# Substitutions in a minibinder against a bacterial restriction endonuclease domain-containing protein

The target is a restriction endonuclease domain-containing protein from bacteria.

Target sequence: MKTDIFRDAIKNRSKIRFYYGLYQWVVEPYYIARDRNGNKVLYAKVSNSNEVKKFDFRKIANIKVFDKYKFSPVIPIIPMAS

Starting binder sequence: SLLSELEYLAKKAAKFKNISKKKLLKAIKRFLKQTGPEHKELAKFYLKNVKKFSKKDRLFAIQIMYLLFKDEQ

All structures and changes in binding described here are computed predictions, not measurements.

## Round 1: H39I

Would H39I, in helix 3, be expected to hurt the starting binder's grip on the target?

Result: Yes, predicted binding is far weaker. The binder's H39 forms a hydrogen bond to Y31, on a strand of the target. Isoleucine has neither a ring nor a polar group to offer, and with it the binder cannot be placed reliably. This suggests that the histidine helps anchor helix 3. The starting design remains the baseline.

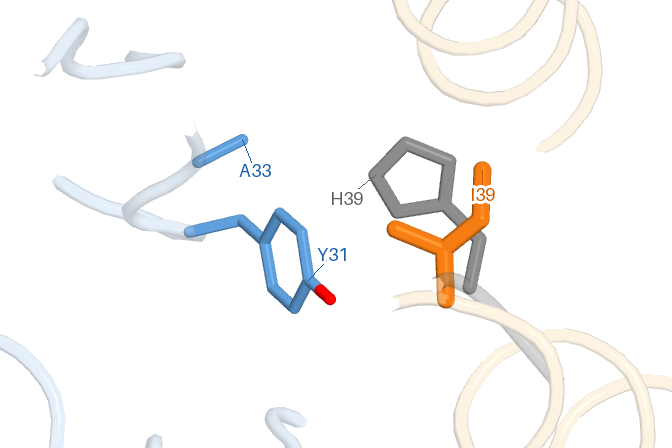
H39I beside target Y31 and A33, with the old side chain in gray, the new one in orange and target residues in blue. These views use one predicted model apiece and draw its polar contacts as dashes; the text follows the consensus of the predictions, so the two can differ.

## Round 2: L68I

Is L68I, in helix 4, expected to increase the binder's affinity for the target?

Result: Yes, a large increase is expected. Leucine and isoleucine both rest against target Y31 and Y43. Elsewhere, binder H39 gains packing against Y31 and binder I64 against Y43. Binder D57 shifts from target V74 to P73, and binder D71 loses its hydrogen bond to Y43.

Isoleucine is the same size as leucine but branches closer to the backbone, a shape that may let its neighbors settle better around the two tyrosines. L68I is carried forward into the baseline.

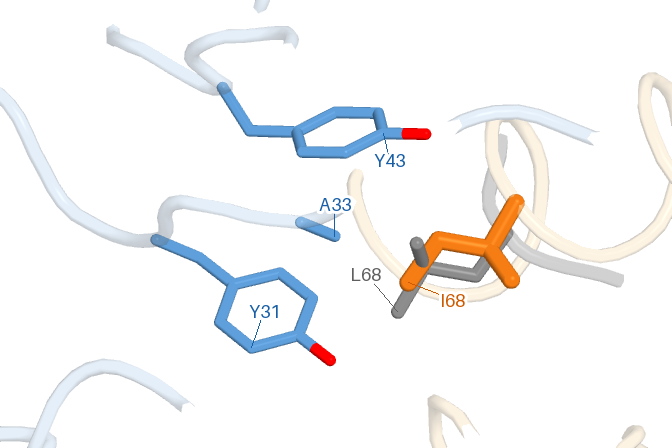
L68I with target Y31, A33 and Y43.

## Round 3: L67F

Would a variant with L67F, in helix 4, be preferred over the new baseline for engaging the target?

Result: No, the baseline is predicted to bind far better. Binder L67 sits against target Y43, V52 and K53, whereas the phenylalanine variant has no dependable binding arrangement. Both side chains are hydrophobic, so the likely problem is a rigid ring too bulky for the space. L67 stays.

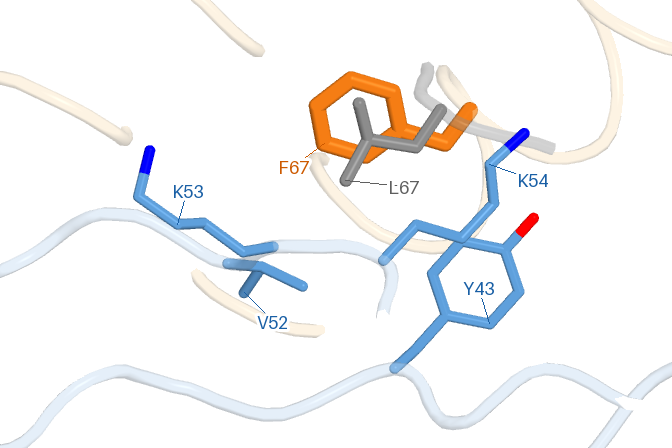
L67F among target Y43, V52, K53 and K54.

## Round 4: E72L

Is predicted binding increased, decreased or unchanged by E72L, near the end of helix 4?

Result: Decreased, and by a lot. Binder E72 only grazes target R36, and leucine makes no lasting contact with the target. A backbone hydrogen bond even appears between binder D71 and R36, so the contacts do not explain the drop. One possibility is that glutamate's negative charge attracts the arginine from a distance. The baseline keeps E72.

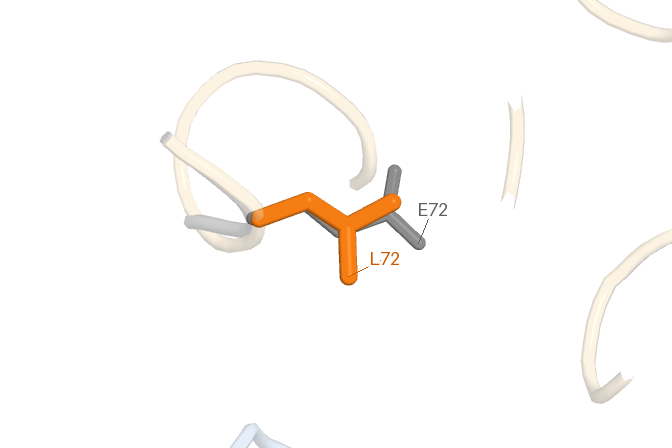
E72L, with no target residue near enough to be shown.

## Round 5: I68K

Hypothetically, would I68K, in helix 4, make this design worse or better at binding the target?

Result: Much worse, according to the prediction. Binder I68 lies against the rings of target Y31 and Y43, and with lysine there the binder's placement becomes uncertain. Burying a charge without a partner is costly, which probably makes lysine a poor match for this aromatic patch. I68 is retained.

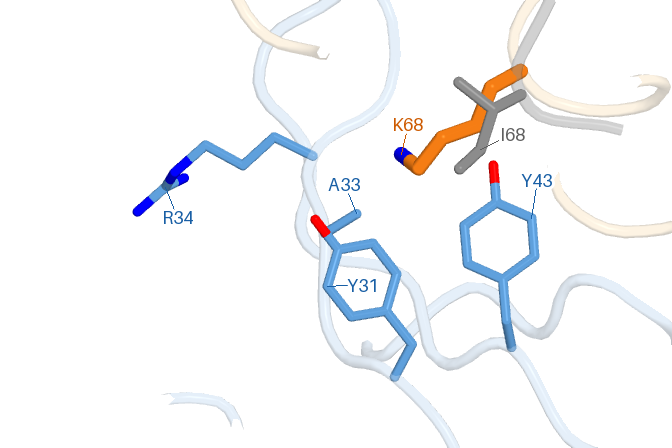
I68K with target Y31, A33, R34 and Y43.

## Round 6: E72I

Is predicted binding better after E72I, in helix 4, or not?

Result: It is not; it is far worse. Isoleucine gives up glutamate's faint contact with target R36 and finds no stable partner, while binder D57 loses its packing against target P73. These changes seem too small to account for the outcome. Two hydrophobic replacements now fare alike, which hints that the charge or polarity of E72 matters. The baseline is unchanged.

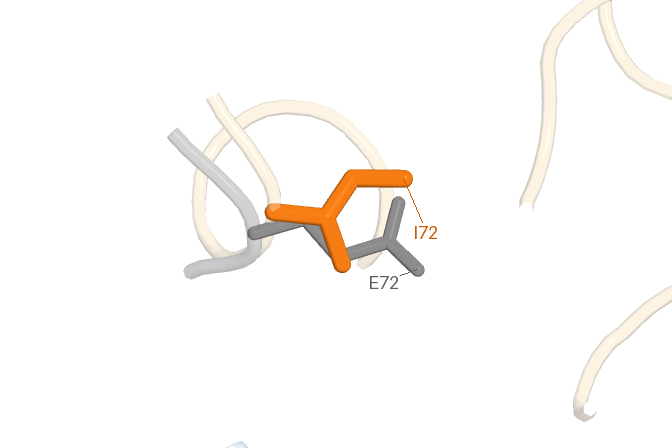
E72I, with no target residue within drawing range.

## Round 7: L42G

Would L42G, in helix 3, be expected to loosen the binder's hold on the target?

Result: Yes, modelled binding weakens sharply. Binder L42 presses against target Y31, and the glycine variant yields no trustworthy model of the complex. Glycine removes the hydrophobic side chain and also tends to destabilize helices, so either effect could be responsible. L42 stays.

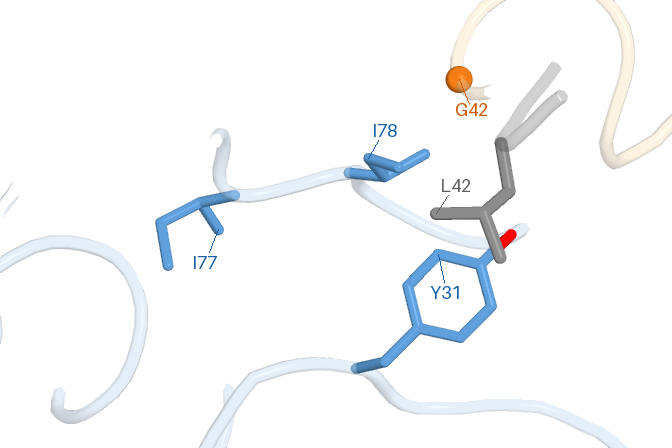
L42G near target Y31, I77 and I78.

## Round 8: Q63A

Is Q63A, in helix 4, expected to raise affinity for the target?

Result: No, a decrease is expected. Binder Q63 hydrogen-bonds to the backbone of target N50 and V52 and also packs against V52. Alanine keeps the V52 packing, but its methyl group cannot form those bonds. Contacts of binder F53 with target I75 and binder I64 with target Y43 also disappear. The glutamine's amide probably helps hold the helix in position along the target's backbone, and it remains in the baseline.

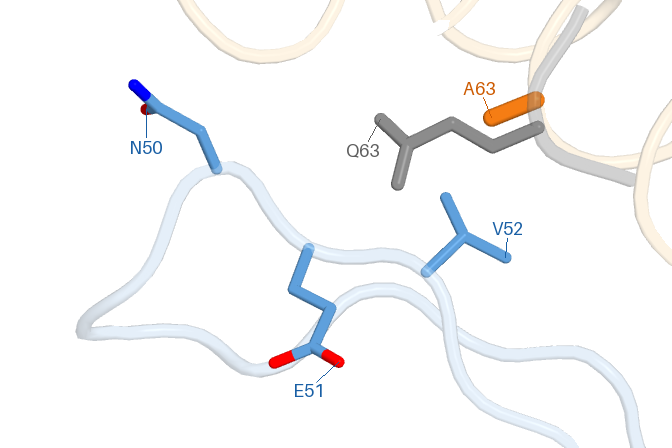
Q63A beside target N50, E51 and V52.

## Round 9: F45K

Would a variant with F45K, in helix 3, be favored over the baseline for engaging the target?

Result: No, the baseline has better predicted binding. Binder F45 leans on P76 and I77 in a target loop, while the lysine reaches target I78 instead. Binder Y46 and F53 pick up target P76, binder K17 replaces F16 against target N50, and binder I64 loses target Y43. Despite the new contacts, this nonpolar loop seems to suit an aromatic ring better than a flexible, charged chain. F45 is kept.

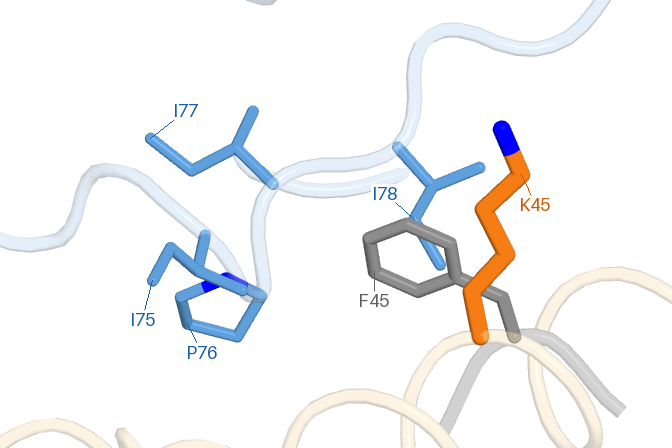
F45K along target I75, P76, I77 and I78.

## Round 10: E38Q

How should the predicted effect of E38Q, in helix 3, on binding be classified: increased, decreased or unchanged?

Result: Increased. Binder E38 hydrogen-bonds to the backbone of target R34. Glutamine preserves a bond to that backbone and adds packing against target A33 and R34. A neutral amide sheds water more easily than a carboxylate, which may let it lie closer to the strand. E38Q joins L68I in the baseline.

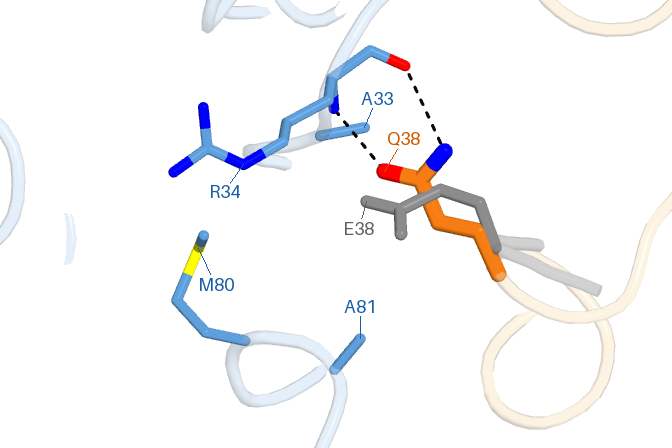
E38Q with target A33, R34, M80 and A81.

## Round 11: F60I

Would F60I, in helix 4, be predicted to make this a worse binder or a better one?

Result: Better. Binder F60 touches target Y30, K45, N50 and V52, and isoleucine retains all but N50. Binder K56 now forms a salt bridge with target E28 and packs against target K45, while binder F45 loses a contact with target I78. The smaller side chain may fit this site more comfortably and let the helix approach the target's strands. The baseline becomes E38Q/F60I/L68I.

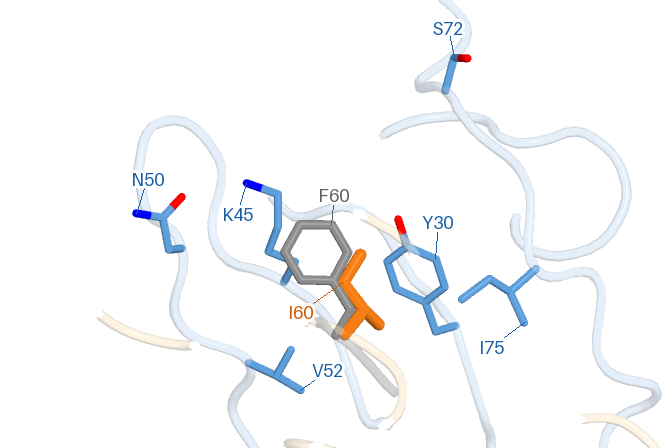
F60I among target Y30, K45, N50, V52, S72 and I75.

## Round 12: A14H

Is modelled binding better after A14H, in helix 1, or not?

Result: No better; it is about the same. Binder A14 just brushes target N50, whereas the longer histidine rests against target N50 and E51. Binder F45 regains target I78, but binder F16 loses N50. The gains and the loss may cancel, or this edge of the interface may contribute little. The baseline keeps A14.

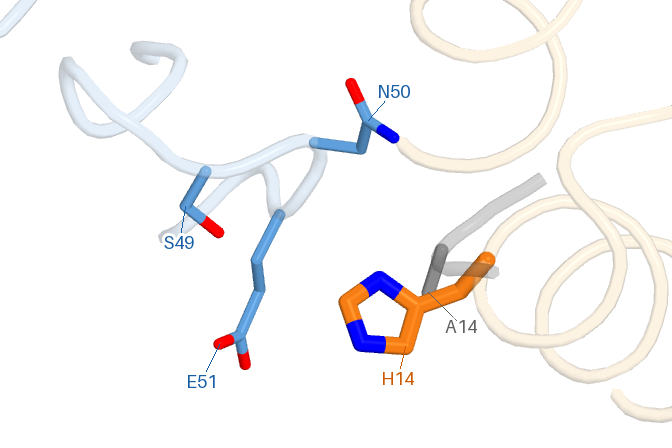
A14H near target S49, N50 and E51.

## Round 13: A13L

Would A13L, also in helix 1, hurt the binder's grip on the target?

Result: No, binding is predicted to hold roughly steady. Binder A13 is only just within reach of target N50, and leucine makes no persistent target contact. Binder L59 takes over from F16 in packing against N50. The extra hydrophobic bulk apparently has nothing on the target to cover, and the substitution is not carried forward.

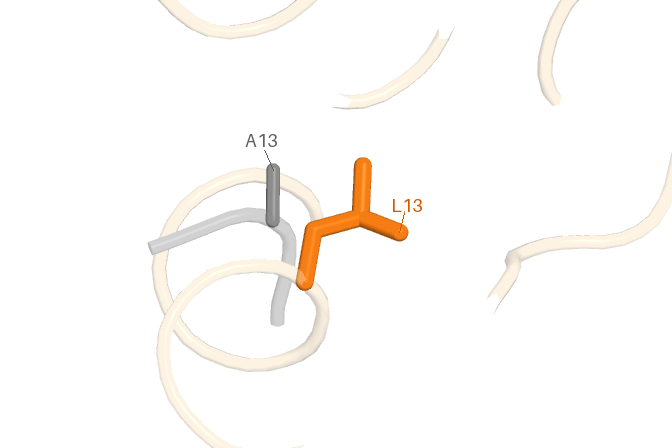
A13L, with no target residue close enough to appear.

## Round 14: K56S

Is K56S, in helix 4, expected to increase the binder's affinity?

Result: No, essentially no change is expected. Binder K56 forms a salt bridge with target E28 and lies against target K45 and S72. The short serine keeps none of this, although binder E41 and F45 gain contacts with target I78.

Salt bridges exposed to water often add little net stability, which may be the case here. It also suggests that the benefit of F60I does not depend on this bridge. The baseline retains K56.

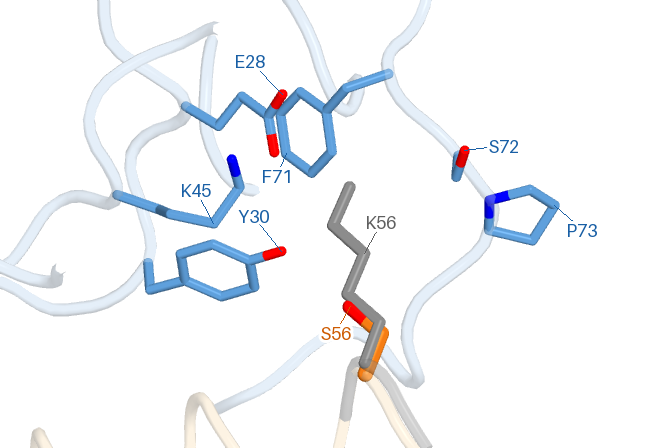
K56S with target E28, Y30, K45 and S72.

## Round 15: K56R

Would K56R, at the same position, be preferred over the baseline for engaging the target?

Result: No, neither is predicted to bind appreciably better. Arginine keeps the salt bridge to target E28 and adds a hydrogen bond to target Y30, but it loses lysine's packing and brings its positive charge close to that of target K45. Binder L42 and F45 gain target I78, while binder Q38 loses target A33 and binder I64 loses target Y43. Since serine, lysine and arginine fare alike, the position appears tolerant. K56 stays.

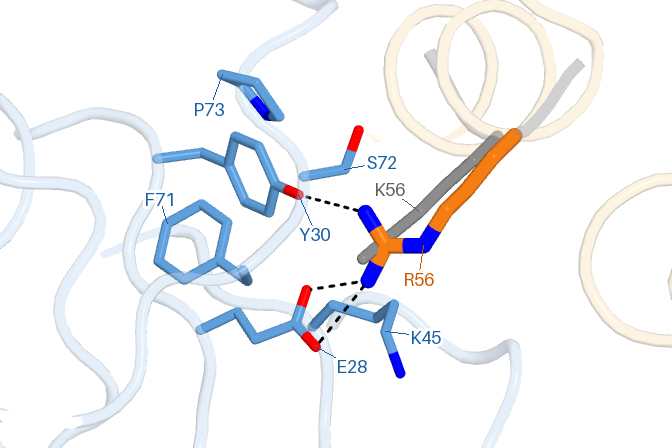
K56R beside target E28, Y30, K45 and S72.

## Round 16: E41W

Hypothetically, would E41W, in helix 3, make the design worse or better at binding the target?

Result: Neither, as predicted binding is about the same. Binder E41 has no consistent partner on the target, while tryptophan reaches target P79. That contact lies outside the main site and is perhaps too peripheral to matter. The baseline keeps E41.

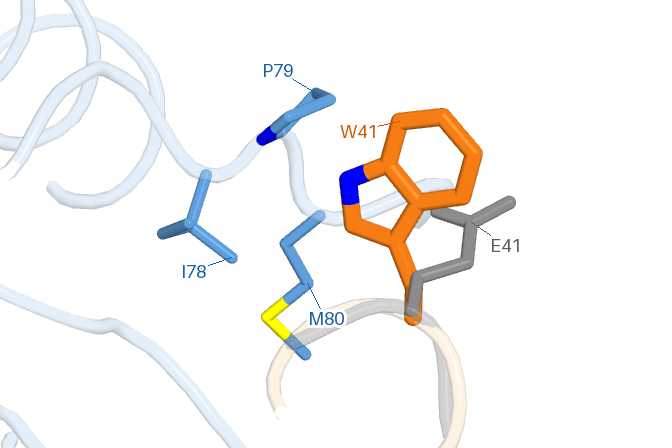
E41W near target I78, P79 and M80.

## The final design

The best design overall is E38Q/F60I/L68I. It is predicted to bind far better than the starting design, and its interface is modelled with confidence.

Final binder sequence: SLLSELEYLAKKAAKFKNISKKKLLKAIKRFLKQTGPQHKELAKFYLKNVKKFSKKDRLIAIQIMYLIFKDEQ

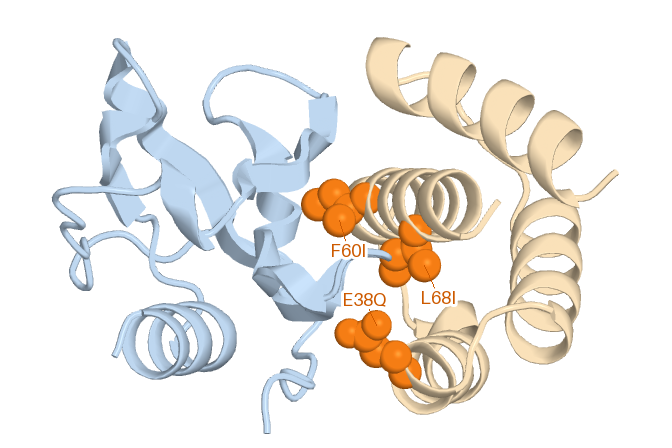
The whole final complex, with the target in pale blue, the binder in pale orange and the side chains of E38Q/F60I/L68I as orange spheres.

## What this target wants from a binder

The predictions favor closely fitted aliphatic side chains on helix 4. Binder I60, I64, L67 and I68 cover the target surface around Y30, Y31, Y43 and V52. Shape appears to count here: isoleucine is preferred to phenylalanine at 60 and to leucine at 68, and leucine to phenylalanine at 67. On helix 3, they favor L42 against target Y31 and an aromatic F45 against the target loop holding I75 and I77.

Around this core, the predictions favor hydrogen-bonding side chains: binder H39 for target Y31, and neutral glutamines at binder positions 38 and 63 for the target's backbone. Binder D71 pairs with target K54, though no substitution tests it. Glutamate is strongly favored over leucine or isoleucine at binder position 72, despite making little contact.

The changes predicted to be worth avoiding in the binder are lysine at 45 or 68, a bulky ring at 67, glycine at 42, and nonpolar replacements at 39, 63 or 72. The substitutions tried at 13, 14, 41 and 56 make little predicted difference, even when they add contacts.